# Mutating a minibinder against a Fur family zinc uptake regulator

The target is a Fur family zinc uptake transcriptional regulator from Hyphomicrobiales.

Target sequence: MPDPHRHDHDHDHHHAHAGHDHGPCGHSDPAAFMRHAEEICRAKGTQLTPLRRRVLEALAAAERPLGAYDLVERLGRERRIAPISVYRVLDVLIEAGLIHRIATRNTYLPCNHAHESHAATVFLVCSSCGGVDEVTSDEIAASLTGTAAATGFRPGARAVEVEGECAGCQAAASPR

Starting binder sequence: SEDEIFDKMFDIIFKAIREVEKKLRKARADGDAEEAEKLSEEQRFLNELLEILKELFREYERAN

Here is the predicted structure of the unmutated complex.
């Protein structure tokens, strides 16, 4: 059957499996994220060791953010991986700007590679399923900067976490 | 070694978190709101403990 290309200005997906299709690069493509991660590591001089690569791959393939315990279990099936090794990797990957930590859940997800950090990143965290949608907003960045300037504080990177309930979990709670 | 001790402490907390998550999913699927609330409190406690342990490990690394 002919599949009409949906090149409308919105991103309504006719094959959407109801999951979020947002990848860290604006599309749900783990292979594209790994190519981006390789480029960033090369540019910053961060070595992409085997364990660092495996952690990034697991995060990129996951349907939702993962915690350190998820990574230890998933990656340690053939050969045990020490939890402290995972935390050290996560710290390196955060420093490289390749992943974000969701503080309210102690979970991690890939981050997009656009790094002009004048925008604010907003993480919409579902308290029921742990899913996260990432959006960026110049308007929120301006508000945060204005509020901080009123106190004499100079903001650095701007990220905001908003805890709530996603549409999928709302529907599951009221199945009618 | 101190690394091995920290790894064991993390392993203990990780196992506890996993068990609470399994029970929480079951309680929610069964519609047992009282059990789900109790387990949610346990989950919050274990996550706070994990954060404290992570911070302790970072302070240990800085000092050594």
């Amino acid at each position: 059957m002919p599949d009409p290309h949906r090149h409308d200005h919105d991103h309504d997906h006719h094959h959407a499996h109801a999951g979020h299709d947002h990848g860290p690069c604006g599309h749900s493509d783990p292979a594209a994220f790994m190519r981006h991660a390789e480029e960033i590591c090369r540019a910053k001089g961060t070595q992409l060791t085997p364990l660092r690569r495996r952690v990034l791959e697991a995060l990129a393939a996951a349907e939702r953010p993962l915690g350190a315990y998820d990574l230890v279990e998933r990656l340690g099936r053939e050969r045990r991986i020490a939890p402290i090794s995972v935390y050290r990797v996560l710290d390196v990957l955060i420093e490289a700007g390749l992943i974000h930590r969701i503080a309210t859940r102690n979970t991690y997800l890939p981050c997009n590679h656009a790094h002009e950090s004048h925008a604010a990143t907003v993480f919409l965290v579902c308290s029921s399923c742990g899913g996260v949608d990432e959006v960026t907003s110049d308007e929120i960045a301006a508000s945060l900067t204005g509020t901080a300037a009123a106190t004499g504080f100079r903001p650095g990177a701007r990220a905001v976490e908003v805890e709530g309930e996603c549409a999928g979990c709302q529907a599951a709670a009221s199945p009618r | 070694s101190e690394d091995e001790i920290f790894d064991k402490m993390f392993d203990i907390i990780f196992k506890a978190i996993r068990e609470v998550e399994k029970k929480l999913r079951k309680a929610r699927a069964d519609g047992d709101a009282e059990e789900a609330e109790k387990l949610s409190e346990e989950q919050r406690f274990l996550n706070e403990l994990l954060e404290i342990l992570k911070e302790l490990f970072r302070e240990y690394e800085r000092a050594n």

All structures and outcomes here are model predictions, not experimental measurements.

## 1. Candidate S40K

Ser40, on the binder's second helix, has no lasting contact with the target. Benchmarked against the starting design, S40K ranks about equally for predicted binding and is not kept. The lysine finds no partner either, which probably explains the tie.

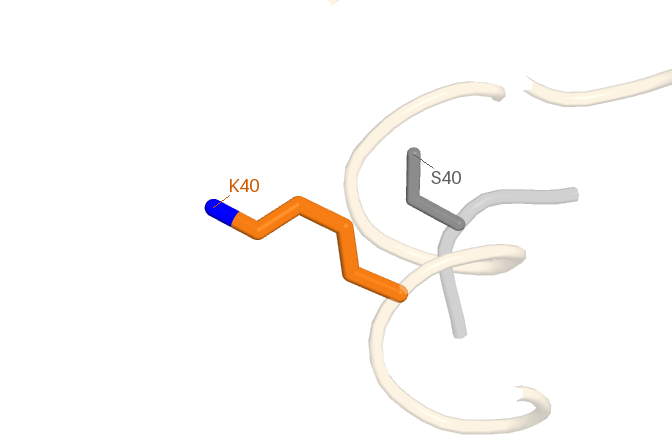
S40K, with the old side chain gray and the new one orange; target residues, blue in close-ups, are too distant to be drawn here. Dashes in these pictures mark polar contacts in a single prediction; some don't hold up in repeat predictions, and the text doesn't count them.

## 2. Candidate D3E

Asp3, on the binder's first helix, rests against target Ile84 and forms a salt bridge with target Arg88. For D3E, predicted binding is steady, so the starting design remains the current lead. Glu3 makes the same contacts, suggesting that either acid can reach the arginine.

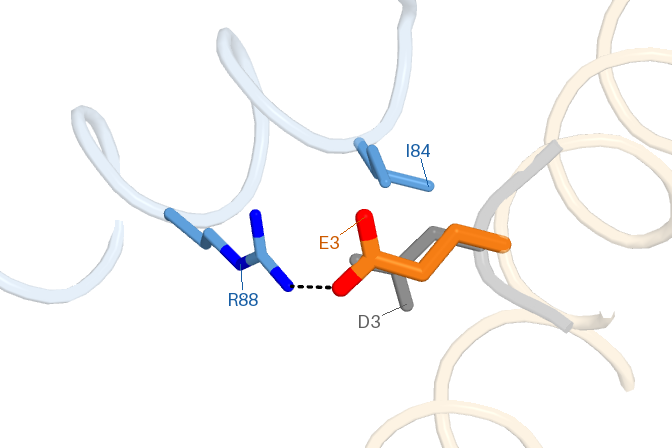
D3E beside target Ile84 and Arg88.

## 3. Candidate D7S, E21M

Binder Asp7 lies against target Ala82, Pro83 and Ile84 and hydrogen-bonds to the Ile84 backbone. Binder Glu21 touches and hydrogen-bonds to target Tyr69. Introduced together, D7S and E21M are a setback for predicted binding and are dropped. No reliable complex emerges. Serine may be too short for the backbone bond, and methionine is a poor hydrogen-bond partner, but their effects cannot be separated.

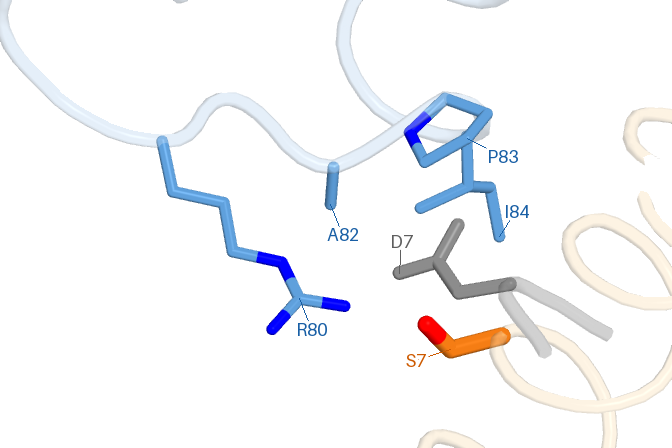
D7S with target Arg80, Ala82, Pro83 and Ile84.

## 4. Candidate F14R, K54L

Binder Phe14 nestles among target Ala68, Tyr69, Val72, Pro83 and Tyr87. Binder Lys54 leans on target Tyr87 and hydrogen-bonds to target Tyr108, near the like charge of target Arg101. The prediction for F14R with K54L is strongly unfavorable, and the current lead stands. The binder's placement becomes uncertain. Plausibly, arginine brings charge into a largely nonpolar patch, while leucine forfeits the hydrogen bond.

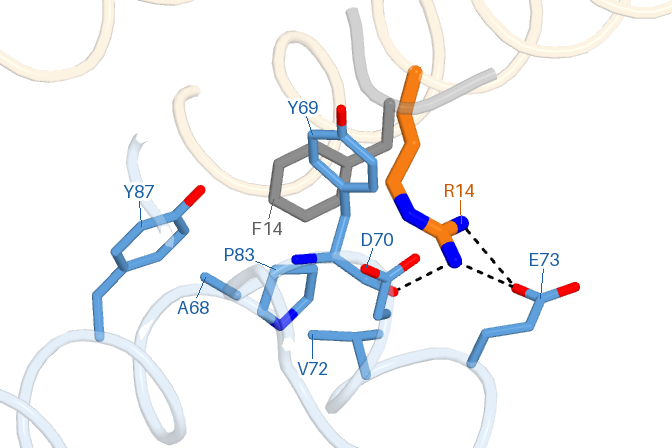
F14R among target Ala68, Tyr69, Val72, Pro83 and Tyr87.

## 5. Candidate D7N, N47V

Binder Asp7 sits along target Ala82 to Ile84, while binder Asn47 only grazes target Asn106. The variant with D7N and N47V is predicted to bind better and becomes the current lead.

Asn7 retains the contacts with target Pro83 and Ile84, including the backbone bond, and Val47 has no regular partner. Binder Asp11 now touches target Pro83, and binder Arg18 meets target Tyr69. Binder Phe14 loses target Ala68 and Tyr87, and binder Glu21 eases off Tyr69. The backbone bond apparently needs no negative charge, though either mutation could supply the gain.

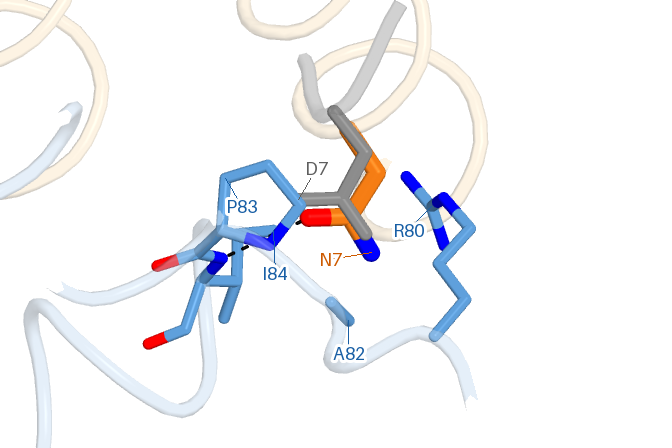
D7N with target Arg80, Ala82, Pro83 and Ile84.

## 6. Candidate R18I, E51M, F57L, E61Q

Binder Arg18 touches target Tyr69, and binder Phe57 covers target Ile84 and Arg88. Binder Glu51 pairs with target Arg101 and hydrogen-bonds to target Asn106, while binder Glu61 pairs with Arg88 near target Asp91. Owing to these four mutations, the modelled complex weakens, and none is kept.

Met51 retains only packing against Asn106, and Leu57 only against Ile84. Ile18 and Gln61 merely skim the target. Losing the salt bridges is a likely cost, apparently not repaid by binder Phe14 regaining its earlier contacts.

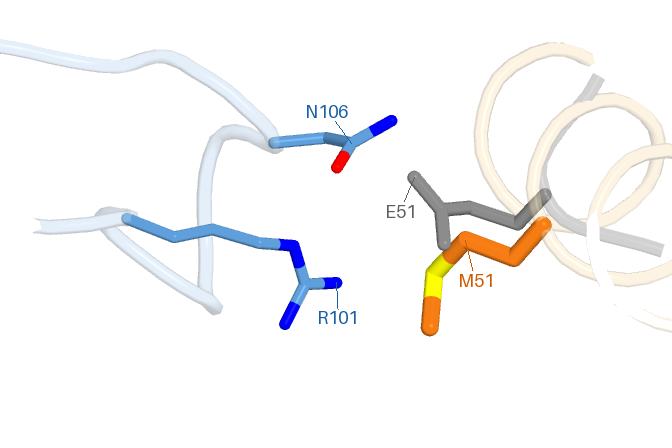
E51M beside target Arg101 and Asn106.

## 7. Candidate D3S, F57Q

Binder Asp3 and Phe57 both contact target Ile84 and Arg88, with Asp3 supplying a salt bridge. Benchmarked against the current lead, D3S with F57Q ranks far lower for predicted binding and is discarded. The model cannot settle on a bound arrangement. Removing an acid and a nonpolar ring together may undo the grip on this target helix.

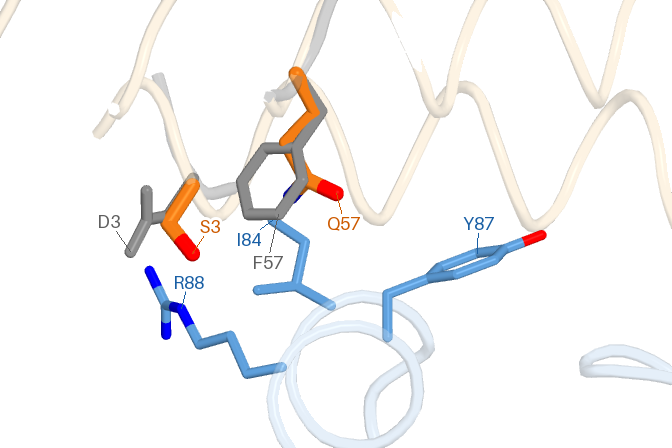
F57Q and D3S, overlaid on the earlier design's pose, with target Ile84, Tyr87 and Arg88.

## 8. Candidate E21D

In the current lead, binder Glu21 just brushes target Tyr69. For E21D, computed binding is about unchanged, and the mutation is not adopted. The shorter Asp21 makes no persistent contact, so the glutamate's light touch probably contributes little.

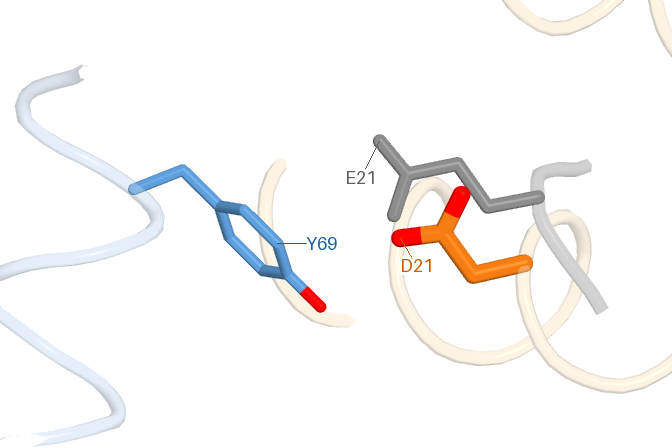
E21D near target Tyr69.

## 9. Candidate N7Q, D11V

Binder Asn7 hydrogen-bonds to the backbone of target Ile84, and binder Asp11 forms a salt bridge with target Arg80. Both touch target Pro83. Introduced into this binder, N7Q and D11V are a large setback for predicted binding and are dropped. The new contacts cannot be assigned reliably. Valine cannot pair with arginine, and glutamine's extra methylene may misplace its amide, so either could be responsible.

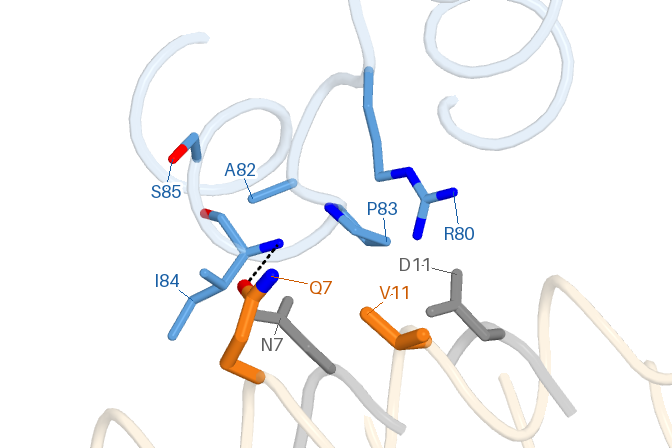
N7Q and D11V with target Arg80, Pro83, Ile84 and their neighbors.

## 10. Candidate R18W, E21Y

Binder Arg18 rests on target Tyr69, which binder Glu21 scarcely reaches. Against this target, R18W with E21Y is predicted to be strongly unfavorable, leaving the current lead in place. There is no trustworthy structure to inspect. Two bulky rings may crowd the tyrosine instead of stacking with it.

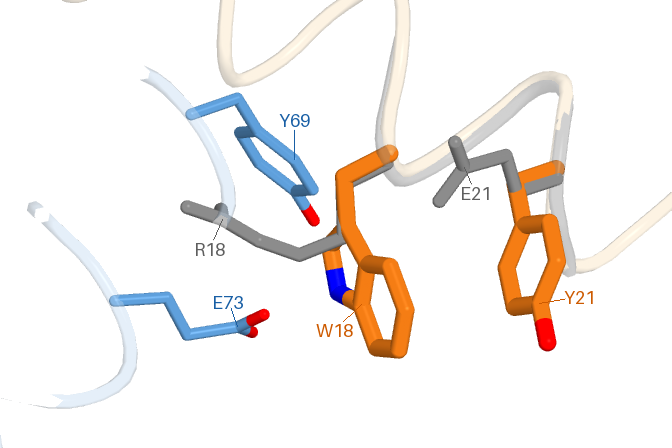
R18W and E21Y, overlaid on the earlier design's pose, with target Tyr69 and Glu73.

## 11. Candidate D3E, F14I, K22E, E51D

Binder Phe14 contacts target Tyr69, Val72 and Pro83. Binder Asp3 engages target Ile84 and Arg88, binder Glu51 engages target Arg101 and Asn106, and binder Lys22 has no stable target partner. The variant carrying all four mutations is expected to bind worse and is set aside.

Glu3 and Asp51 preserve their salt bridges, but Ile14 loses Val72 and Asp51 loses Asn106. Reduced reach at positions 14 and 51 is a plausible cause, although the charge reversal at 22 cannot be excluded.

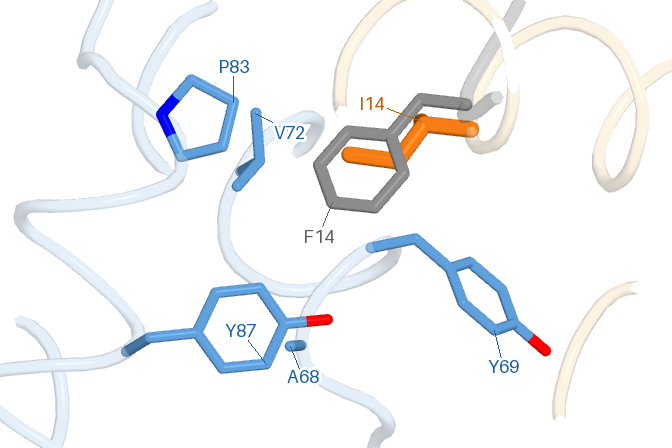
F14I among target Ala68, Tyr69, Val72, Pro83 and Tyr87.

## 12. Candidate I17Q, E21D

Binder Ile17 has no sustained target contact in the current lead, and binder Glu21 grazes target Tyr69. The variant with I17Q and E21D is predicted to bind better and takes over as the current lead.

Gln17 settles against Tyr69, while Asp21 stays marginal. Binder Phe14 recovers target Ala68 and Tyr87, and binder Arg28 hydrogen-bonds to the backbone of target Ser128. Since E21D alone is neutral in candidate 8, the gain likely depends on I17Q, alone or in combination. Flexible, polar glutamine may suit the tyrosine's ring and hydroxyl.

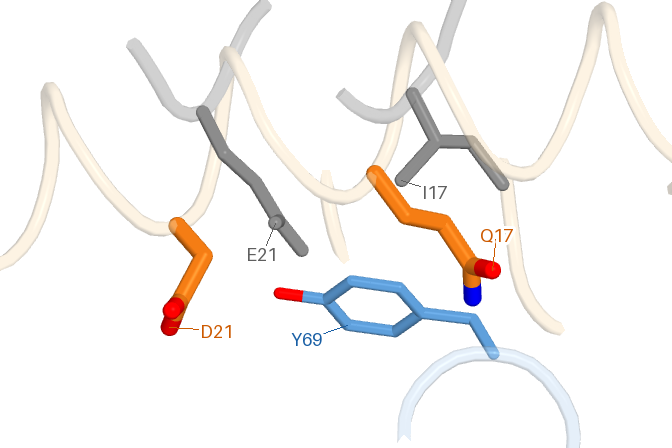
I17Q and E21D beside target Tyr69.

## 13. Candidate A33R, E61D

Binder Ala33 does not engage the target, while binder Glu61 forms a salt bridge with target Arg88. Benchmarked against the current lead, A33R with E61D ranks about equally for predicted binding and is not retained. Arg33 finds no partner and Asp61 preserves the bridge, which probably explains the tie.

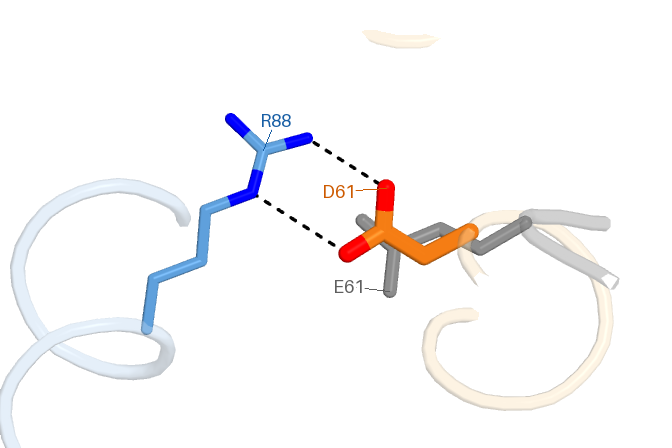
E61D beside target Arg88.

## 14. Candidate L50V, F57K

Binder Leu50 lightly touches target Tyr87 and Asn106, and binder Phe57 sits against target Ile84. For L50V with F57K, predicted binding is much lower, and both are dropped. The bound geometry is uncertain. As in candidate 7, a polar replacement for Phe57 accompanies a large loss. Ile84 may need a nonpolar neighbor here, though neither candidate isolates that change.

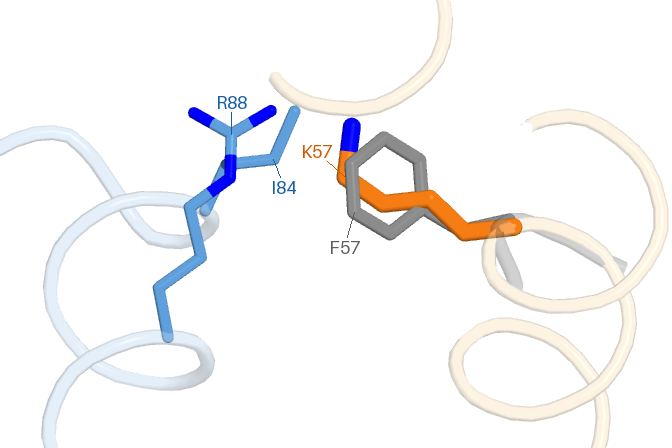
F57K, overlaid on the earlier design's pose, with target Ile84 and Arg88.

## 15. Candidate S40K, Q43R, L50E, Y60W

Binder Ser40 and Tyr60 lack regular target contacts. Binder Gln43 skims target Arg105, and binder Leu50 brushes target Tyr87 and Asn106. Introduced together, the four mutations improve predicted binding, and all enter the current lead.

Glu50 lies against Tyr87 and Asn106 and hydrogen-bonds to both, while Lys40 hydrogen-bonds to target Ser128. Arg43 rests on Arg105 despite their like charges, and Trp60 stays unengaged. Binder Arg18 gains a salt bridge with target Glu73, while binder Phe10 loses target Ile84. The new polar bonds plausibly drive the gain. S40K alone is neutral in candidate 1, so any benefit from it seems to depend on context.

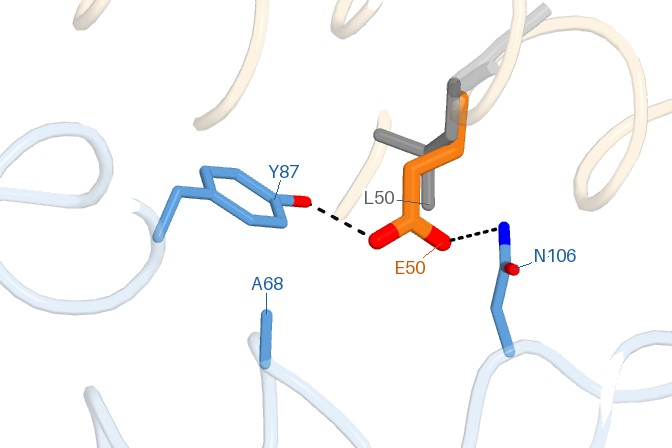
L50E with target Ala68, Tyr87 and Asn106.

## 16. Candidate E61D

Binder Glu61 still pairs with target Arg88. Against this target, E61D has no clear predicted effect, so Glu61 stays. Asp61 holds the salt bridge, and binder Phe10 regains target Ile84. As in candidate 13, charge seems to matter more than length here.

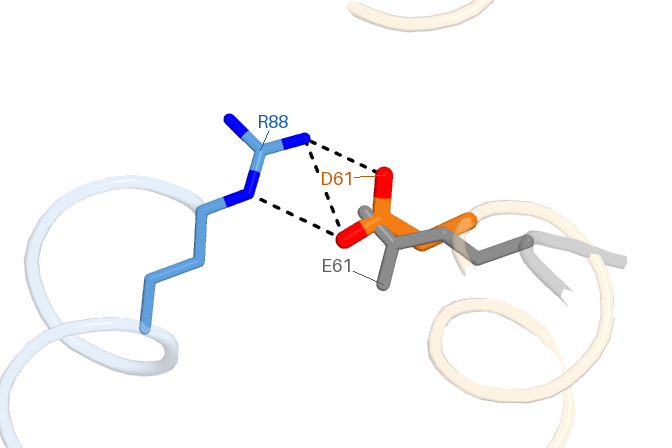
E61D next to target Arg88.

## 17. Candidate D3E

Binder Asp3 still touches target Ile84 and pairs with target Arg88. The D3E variant is predicted to bind better and becomes the current lead.

Glu3 keeps those contacts, while binder Phe10 gains Ile84 and binder Phe14 gains target Val72. The same mutation is neutral in candidate 2, so the longer acid may help the first helix seat only alongside other changes. The Phe10 contact is an incomplete explanation, since candidate 16 restores it without benefit.

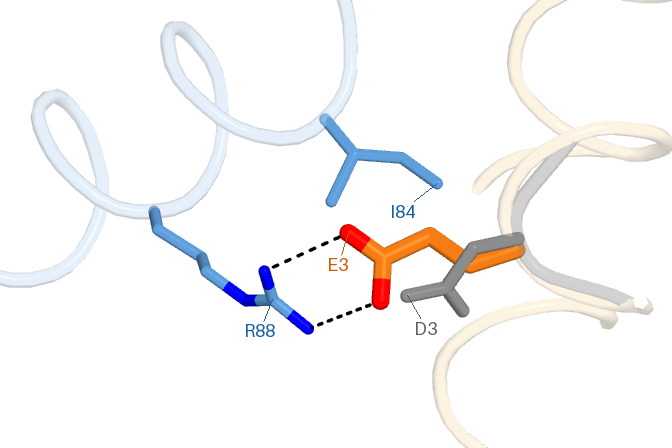
D3E next to target Ile84 and Arg88.

## 18. Candidate F6Y, D21E, R43Y, E51D

Binder Phe6 grazes target Ile84, and binder Asp21 hydrogen-bonds to target Tyr69. Binder Arg43 bonds to the backbone of target Ser127 near target Arg105, and binder Glu51 pairs with target Arg101. With these four mutations, the modelled complex holds about as well as before, and the current lead stands.

Tyr6 and Glu21 make only glancing contacts, and binder Phe14 loses target Val72. Tyr43 gives up the backbone bond but meets Arg105 without charge repulsion. Asp51 keeps its bridge and adds a hydrogen bond to target Asn106. Gains and losses may cancel.

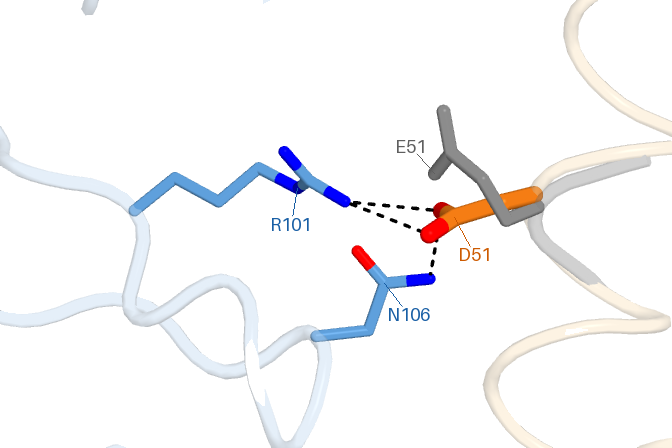
E51D beside target Arg101 and Asn106.

## The final design

Candidate 17 is the best overall, with far better predicted binding than the start. It carries D3E, D7N, I17Q, E21D, S40K, Q43R, N47V, L50E and Y60W.

Final binder sequence: SEEEIFNKMFDIIFKAQREVDKKLRKARADGDAEEAEKLKEERRFLVELEEILKELFREWERAN

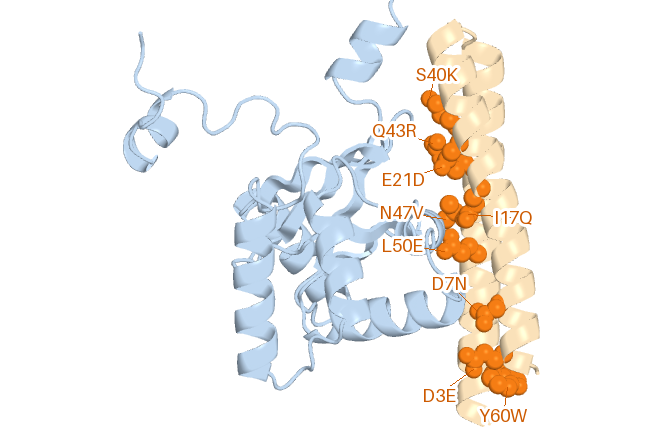
The final complex, with the target pale blue, the binder pale orange and side chains that differ from the start as orange spheres.

## What this target wants from a binder

The predictions favor a nonpolar center, with binder Phe10, Phe14 and Phe57 covering the target surface formed by Ala68, Tyr69, Val72, Pro83, Ile84 and Tyr87. Complementary charges surround it. Binder acids at 3 and 61 meet target Arg88, the acid at 11 meets target Arg80, and that at 51 meets target Arg101, while binder Arg58 pairs with target Asp91. Either acid serves at 61, whereas glutamate is preferred at 3 in the final context.

The favored designs also offer polar partners: binder Asn7 for the target's Ile84 backbone, binder Gln17 and Asp21 for target Tyr69, binder Glu50 for target Tyr87 and Asn106, and binder Lys54 for target Tyr108. Binder Arg28, Lys40 and Arg43 extend the interface to target Ser127 and Ser128.

The predictions disfavor replacing the rings at binder positions 14 and 57, especially with polar or charged side chains. They also disfavor removing the acids that face arginines, putting serine or glutamine at 7, and placing bulky aromatics at both 18 and 21. These warnings all come from combined mutations, so the blame on any one position remains an inference.